Mutations in an antibody Fv modelled against a Bacteroidota CarboxypepD_reg-like domain

The site on this target, a CarboxypepD_reg-like domain-containing protein from Bacteroidota, mixes hydrophobic side chains with charged and polar ones across strands and loops. An antibody must cover the nonpolar surface while supplying partners for the polar groups it buries.

Target sequence: MWEISMDIIDLSKKSISGKIFNSKTKEPLINAKLTLSVEQNGSTKKIALISNENGIYQAELNGKLKKIEVEYIAYRNLKIDVEKL

Starting Fv: VH: EVQLQQSGPELVKPGASVKISCKTSGYTLNVPYSYWVKQSLGKSLEWIGGNPTYTGTATYKQFFKGKATLTVDKSSSTAYMELRSLTSEDSAVYYCARYAFSPASNMFFWGQGTSVTVSS VL: DIVMTQSQKFMSTSVGDRVSVTCKSSQNVDTNVAWYQQKPGQSPKALIYSASTRFSGVPDHFTGSGSGTDFTLTISNVQSADLAEYFCQQTSDRVLTFGGGTKLEIK

Predicted starting complex, target first:
Amino acid sequence: MWEISMDIIDLSKKSISGKIFNSKTKEPLINAKLTLSVEQNGSTKKIALISNENGIYQAELNGKLKKIEVEYIAYRNLKIDVEKL
Amino acid sequence: EVQLQQSGPELVKPGASVKISCKTSGYTLNVPYSYWVKQSLGKSLEWIGGNPTYTGTATYKQFFKGKATLTVDKSSSTAYMELRSLTSEDSAVYYCARYAFSPASNMFFWGQGTSVTVSS
Amino acid sequence: DIVMTQSQKFMSTSVGDRVSVTCKSSQNVDTNVAWYQQKPGQSPKALIYSASTRFSGVPDHFTGSGSGTDFTLTISNVQSADLAEYFCQQTSDRVLTFGGGTKLEIK
Repeated sequence: MWEISMDIIDLSKKSISGKIFNSKTKEPLINAKLTLSVEQNGSTKKIALISNENGIYQAELNGKLKKIEVEYIAYRNLKIDVEKL
Repeated sequence: EVQLQQSGPELVKPGASVKISCKTSGYTLNVPYSYWVKQSLGKSLEWIGGNPTYTGTATYKQFFKGKATLTVDKSSSTAYMELRSLTSEDSAVYYCARYAFSPASNMFFWGQGTSVTVSS
Repeated sequence: DIVMTQSQKFMSTSVGDRVSVTCKSSQNVDTNVAWYQQKPGQSPKALIYSASTRFSGVPDHFTGSGSGTDFTLTISNVQSADLAEYFCQQTSDRVLTFGGGTKLEIK
């Protein structure tokens, strides 16, 4: 069973970074797509980014991070509700 | 732009093997996933197998295990599929495909297809 | 493996009509569904990814919808050039299965 795992290495008001990898093999997932749902002034905005050749992602935030979705071809989507962390 | 060029048509005898190539050209985008599809005349698309272009192990649909072998030469951006022990049931057009995620829009590319004809 | 079922193998419609091609997965695939168009004698052409997002350059009379197990490709204001076979594909599992296809004929 191939599943996406995500490490959040740094999370602040202004940014998030970390690594995307295969849950079983621990191999980095290159070109995984992350969609961040960010709340600002009652509105939800989505920020899209991809992991690099080492499975590392980094994004600047302009509000409160609510949800993270991670997609990789041939894998089930990973969905994270930031409030439950 | 990423372009997929497949090797030309193959006419072969039963029992032979063929190796089909699929090359990306143009500027280098990280195109992380490749897969292959079989389409017999007048029939549906069958997924054969695929793998991450840079890392990871190929996955095959069960029917194609032992029939198809997928490899990648990263230095030339060329993917290969070898079909062994060919029979008339293997006569088909074979497509390669590549998929990449992008923040604005995802990208998907088909090759032009390679016809394989197995004749007695 | 996840089975993708297109229950109608053949559909007939007229220029100017709206037609819907359906696809059902045997398991939840979230929105990880793509749609392809294949005209006679040609390679497939990608239309939709993530269930509802058009690939660049795809005309907006193609609309994808659905999530979970039930997915629809809608073709509005059908044109004669839309004569083709349409396939769905799930991209959520290691074996990326296609639907059996739906052939659209224009009266």

Residues are numbered sequentially along each chain, not by an antibody convention. Every structure and effect described here comes from a computed prediction of the complex, and none is measured.

In the starting design, heavy Tyr33 and Tyr99 and light Thr91 and Leu96 surround target Ile73. Heavy CDR-H3 reaches across to target Lys33 and Ile50, while the light chain meets target Arg76, Asn77 and Lys79.

Trial 1 combines light p.Asn28His and p.Asn32His. Asn28 makes a backbone hydrogen bond with target Arg76, and Asn32 hydrogen-bonds to target Asn77. The calculation disfavors the pair. His32 keeps its bond, but His28 has no stable contact, and light Gln27 also lets go of Arg76. A looser hold on that arginine is a plausible cause.

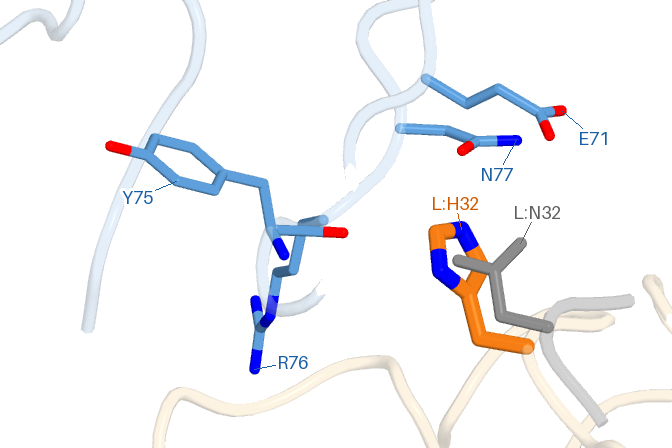
Light p.Asn32His near target Tyr75, Arg76 and Asn77, with the old side chain gray, the new one orange and target residues blue. Here and below, any dashes link polar atoms that lie close in one sampled model; the description keeps to bonds found in a majority of the models.

Trial 2 pairs heavy p.Ser102Asn with light p.Leu96Gln. Ser102 has a backbone hydrogen bond with target Lys33, and Leu96 rests on target Ile73 and Ala74. The variant is far inferior by the score. Its binding orientation is too uncertain to assign contacts. A polar amide may be ill suited to the nonpolar patch, although either mutation could be responsible.

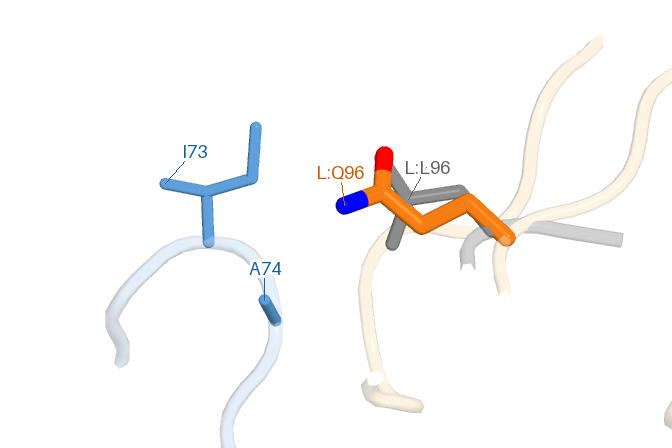
Light p.Leu96Gln beside target Ile73 and Ala74.

Trial 3 introduces heavy p.Tyr33Leu and light p.Ser92Lys. Tyr33 lies against target Ile73, and Ser92 bonds backbone to backbone with target Arg76. The modelled interaction gets much weaker, and again no reliable arrangement emerges. Removing an aromatic ring from Ile73 and placing a positive charge near Arg76 are both possible explanations.

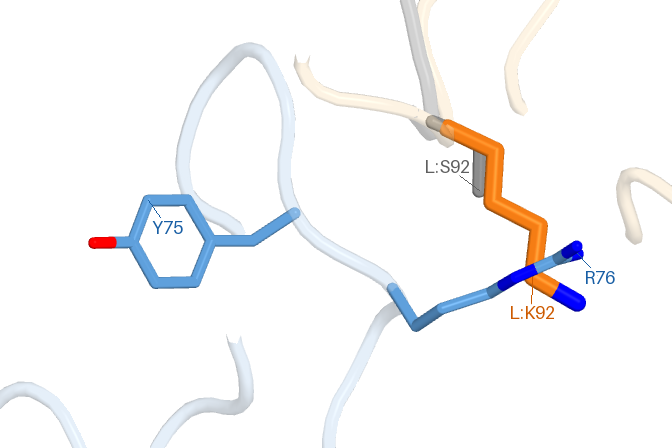
Light p.Ser92Lys, superimposed on the earlier design's pose, near target Tyr75 and Arg76.

Trial 4 makes one mutation, light p.Asn32Gln, at the residue bonded to target Asn77. It is predicted to be helpful, and the variant becomes the current lead. Gln32 retains that bond, adds hydrogen bonds to the backbone of target Tyr75 and Asn77, and packs against Arg76 and Asn77. One extra methylene apparently lets the amide reach the loop's main chain, outweighing the loss of contacts from light Gln27 to Arg76 and light Leu96 to Ile73.

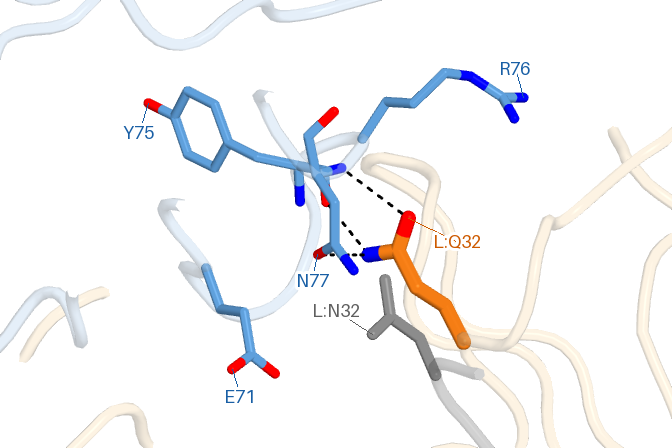
Light p.Asn32Gln among target Glu71, Tyr75, Arg76 and Asn77.

Trial 5 tests light p.Asp30Phe and p.Ser50Arg. In the current lead, Asp30 only grazes target Arg76 and Lys79, and Ser50 is at the margin of target Glu71. The pair is predicted to be harmful. Phe30 packs on Arg76 and Arg50 forms a salt bridge with Glu71, but light Asn28 and Ser92 lose their backbone bonds with Arg76. The new contacts seem not to repay that loss.

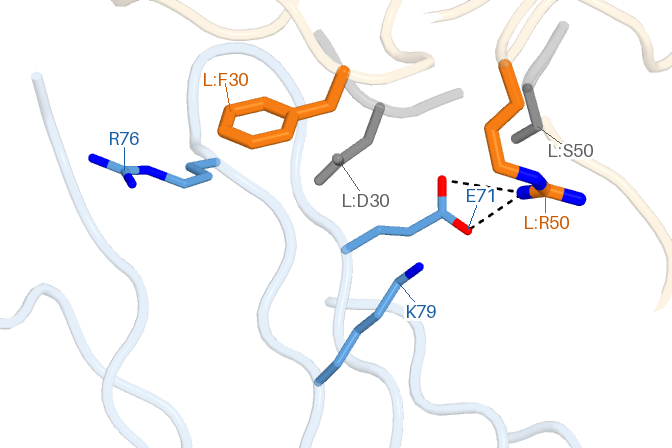
Light p.Asp30Phe and p.Ser50Arg with target Glu71, Arg76 and Lys79.

Trial 6 combines heavy p.Tyr33Ile with light p.Asp30Gln and p.Ser92Arg, replacing a contact with target Ile73, a slight touch on Arg76 and Lys79, and a backbone bond with Arg76, respectively. The calculation strongly disfavors the set. Ile33 packs on target Tyr72 and Ile73, and Gln30 just brushes Lys79. Arg92 bonds to the backbone of target Tyr75 and Arg76 but brings its charge close to Arg76, which loses its bond with light Asn28. Repulsion is a likely contributor, though, as in trial 3, it cannot be separated from the removal of Tyr33.

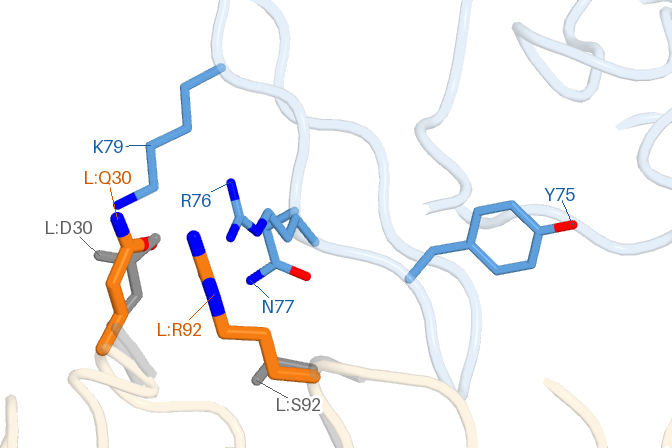
Light p.Ser92Arg and p.Asp30Gln near target Tyr75, Arg76, Asn77 and Lys79.

Trial 7 makes heavy p.Pro52Ile and p.Tyr99Arg. Pro52 has little contact beyond a glancing one with target Tyr72, while Tyr99 presses on target Ile73. The modelled interaction becomes far weaker. Ile52 reaches target Trp2 and Arg99 still packs on Ile73, so the contacts alone do not explain the drop. Burying a charge beside the isoleucine may be costly.

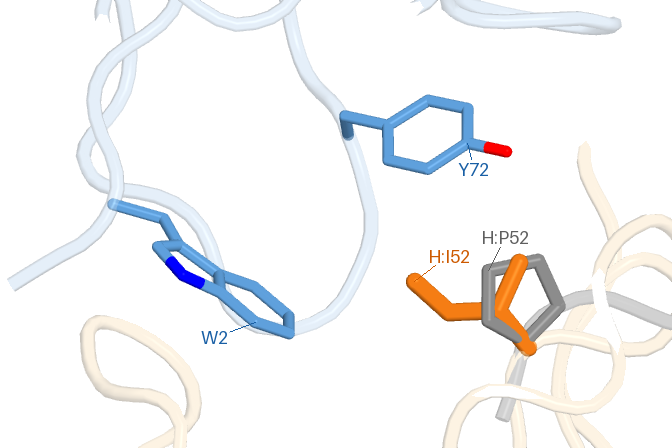
Heavy p.Pro52Ile with target Trp2 and Tyr72.

Trial 8 pairs heavy p.Phe101Tyr with light p.Asn28Asp. Phe101 spans target Asn31, Lys33, Glu71, Tyr72 and Ile73, with a backbone bond to Asn31, and Asn28 has its backbone bond with target Arg76. The variant is superior by the score, and both mutations enter the current lead. Tyr101 gives up Asn31 but stays against Lys33, Glu71 and Tyr72 and hydrogen-bonds to the Ile73 backbone. Asp28 adds a salt bridge to its bond with Arg76, and light Leu96 regains Ile73. Each mutation supplies a polar partner with little change in shape, and either may account for the gain.

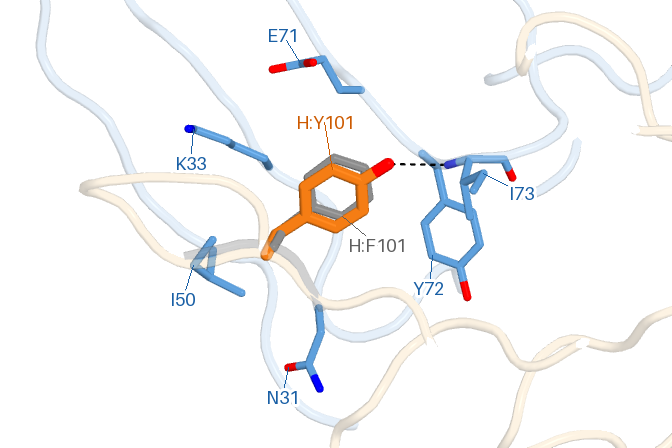
Heavy p.Phe101Tyr among target Asn31, Lys33, Glu71, Tyr72 and Ile73.

Trial 9 introduces heavy p.Leu29Val and p.Pro52Glu with light p.Ser92Ala. Leu29 has no persistent target contact, Pro52 skims target Tyr72, and Ser92 bonds to the backbone of target Arg76. The set is predicted to be harmless but no improvement, and is not kept. Val29 stays clear of the target, Glu52 packs on and hydrogen-bonds to target Tyr75, and heavy Pro32 and Tyr54 gain contacts with target Asn31. Ala92 packs on Arg76 without the backbone bond, and the light Asp28 salt bridge disappears. Gains and losses may cancel.

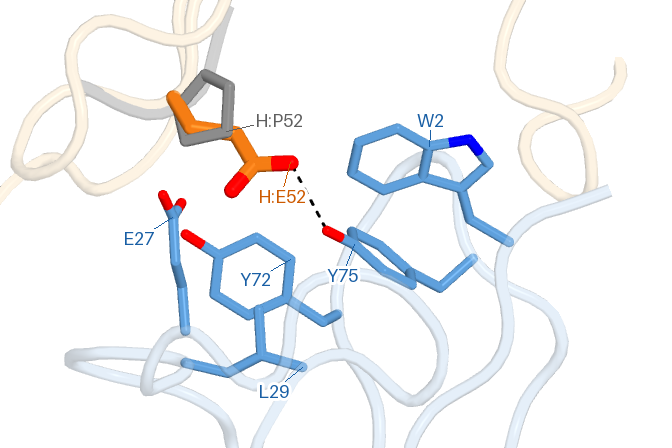
Heavy p.Pro52Glu near target Trp2, Tyr72 and Tyr75.

Trial 10 tests heavy p.Thr57Arg and light p.Arg94Ala. Thr57 does not consistently touch the target, whereas Arg94 lies on target Trp2 and bonds backbone to backbone with Ala74. The score is essentially unchanged, and the current lead stands. Arg57 forms a salt bridge with target Glu27, and Ala94 keeps the backbone bond but leaves Trp2. Either these contacts matter little or they offset each other.

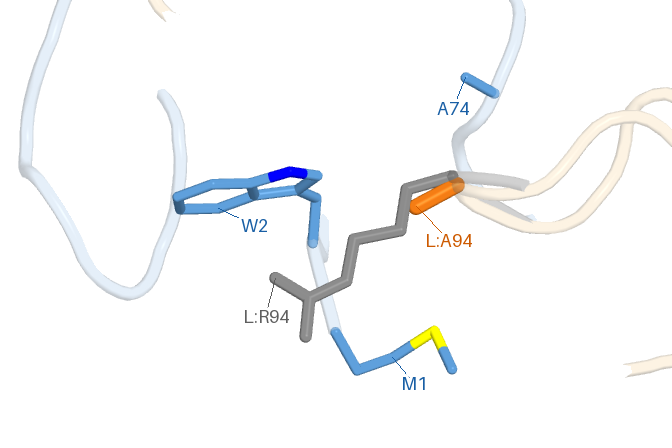
Light p.Arg94Ala with target Met1, Trp2 and Ala74.

Trial 11 combines light p.Asp28Arg, p.Asp93Val and p.Leu96Trp. Asp28 holds target Arg76 by a salt bridge and a backbone bond, Asp93 lightly touches target Met1 and Ala74, and Leu96 covers Ile73 and Ala74. The set is predicted to be very harmful. Arg28 makes no lasting contact, Val93 only grazes Met1, and Trp96 covers the same residues as leucine. Light Gln32 loses its packing on Arg76 and its bonds to target Asn77, although the heavy chain gains contacts at target Ile30 and Asn31. Charge reversal, added bulk or both may displace the light chain.

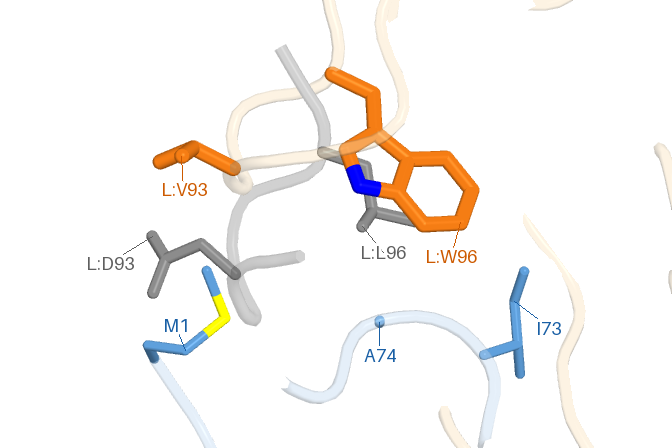
Light p.Leu96Trp and p.Asp93Val near target Met1, Ile73 and Ala74.

Trial 12 makes heavy p.Ser102Thr, at the residue with a backbone bond to target Lys33. The calculation shows no clear preference, so serine stays. Thr102 makes the same bond, and its extra methyl group appears to be tolerated without adding anything.

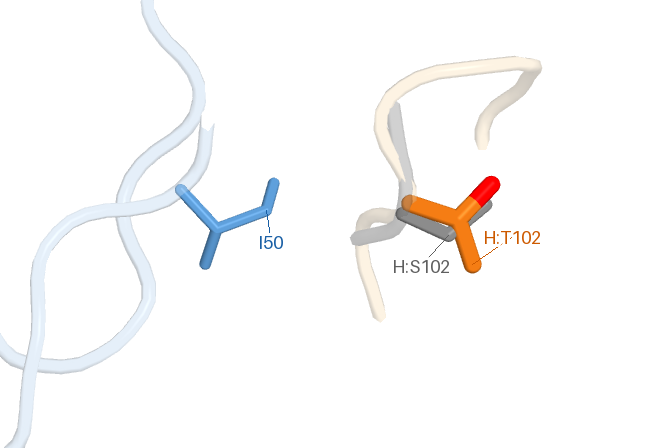
Heavy p.Ser102Thr beside target Ile50.

Trial 13 makes heavy p.Tyr54His, replacing a ring that rests on target Ile30. The modelled interaction is about as strong as before, and the mutation is not retained. His54 also rests on Ile30, suggesting that a smaller ring suffices here.

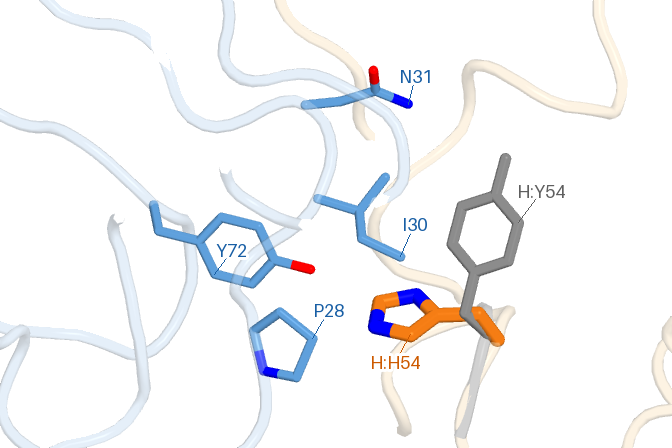
Heavy p.Tyr54His near target Pro28, Ile30, Asn31 and Tyr72.

Trial 14 combines heavy p.Pro32Val and p.Pro52Glu with light p.Ser92Ala. Pro32 packs on target Tyr72 and has a backbone bond with it, Pro52 skims the same residue, and Ser92 bonds to the backbone of target Arg76. The calculation favors the variant, which becomes the current lead. Val32 packs on both target Asn31 and Tyr72. As in trial 9, Glu52 engages target Tyr75, heavy Tyr54 bonds to Asn31, Ala92 packs on Arg76, and the light Asp28 salt bridge is lost. That neutral trial carried p.Leu29Val in place of p.Pro32Val, so the comparison points toward Val32, though it is never tested alone.

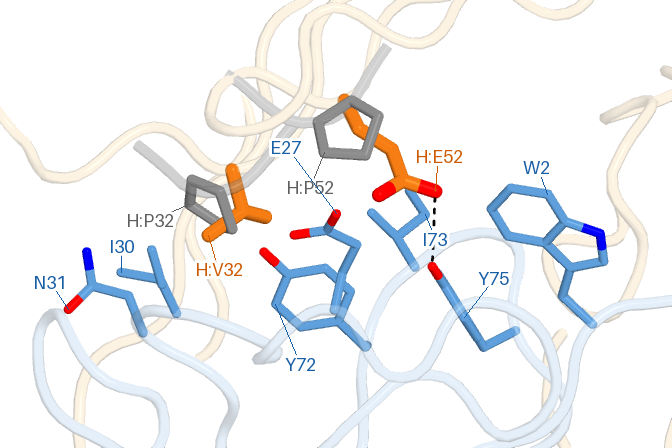
Heavy p.Pro32Val and p.Pro52Glu with target Asn31, Tyr72, Ile73 and Tyr75.

Trial 15 pairs heavy p.Val32Lys with light p.Ala92Trp. Val32 contacts target Asn31 and Tyr72, and Ala92 contacts target Arg76. By the score, the variant is markedly inferior. Lys32 keeps both contacts and bonds to the Asn31 backbone, while Trp92 extends to target Met1. However, heavy Glu52 loses its packing on target Tyr75, light Asp28 its bond with Arg76, and light Gln32 a bond with target Asn77. The larger side chains probably push their neighbors out of place.

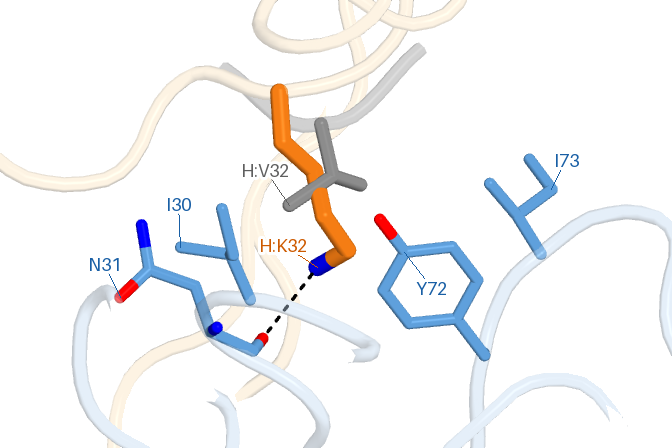
Heavy p.Val32Lys near target Ile30, Asn31, Tyr72 and Ile73.

The best design is therefore that of trial 14, carrying heavy p.Pro32Val, p.Pro52Glu and p.Phe101Tyr and light p.Asn28Asp, p.Asn32Gln and p.Ser92Ala. It is far superior to the start by the score, and its interface is predicted with confidence.

Final Fv: VH: EVQLQQSGPELVKPGASVKISCKTSGYTLNVVYSYWVKQSLGKSLEWIGGNETYTGTATYKQFFKGKATLTVDKSSSTAYMELRSLTSEDSAVYYCARYAYSPASNMFFWGQGTSVTVSS VL: DIVMTQSQKFMSTSVGDRVSVTCKSSQDVDTQVAWYQQKPGQSPKALIYSASTRFSGVPDHFTGSGSGTDFTLTISNVQSADLAEYFCQQTADRVLTFGGGTKLEIK

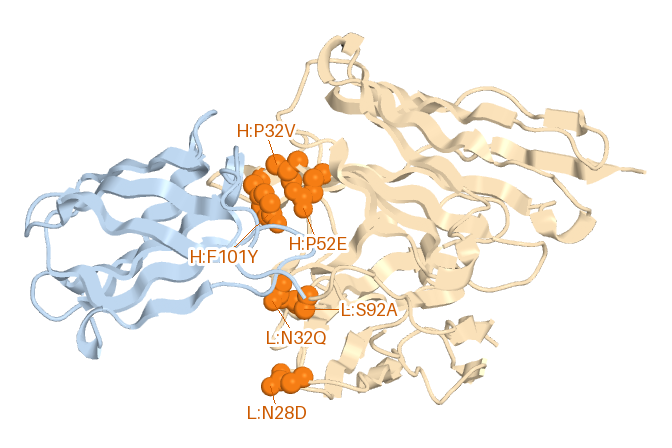
The final complex, with the target pale blue, the binder pale orange and side chains that differ from the start as orange spheres.

The predictions favor a binder that encloses target Ile73 and Ala74 with uncharged residues, here heavy Tyr33 and Tyr99 and light Thr91 and Leu96, and offers hydrogen bonds to the target backbone from Ile73 to Asn77. Glutamine at light 32 has the clearest support, being the only gain from a single mutation. The favored combinations also place tyrosine at heavy 101, a compact hydrophobic residue at heavy 32, glutamate at heavy 52 facing target Tyr75, and aspartate at light 28 with a small residue at light 92 beside target Arg76. Heavy 54 accepts tyrosine or histidine, and heavy 102 serine or threonine.

The calculation disfavors designs with positive or bulky side chains at light 28 and 92, lysine at heavy 32, or replacements for heavy Tyr33, heavy Tyr99 and light Leu96, although all of these come from combined mutations. New contacts, even salt bridges, bring no predicted benefit in the variants that loosen the light chain's hydrogen bonds with both backbone partners of target Arg76, or with Asn77.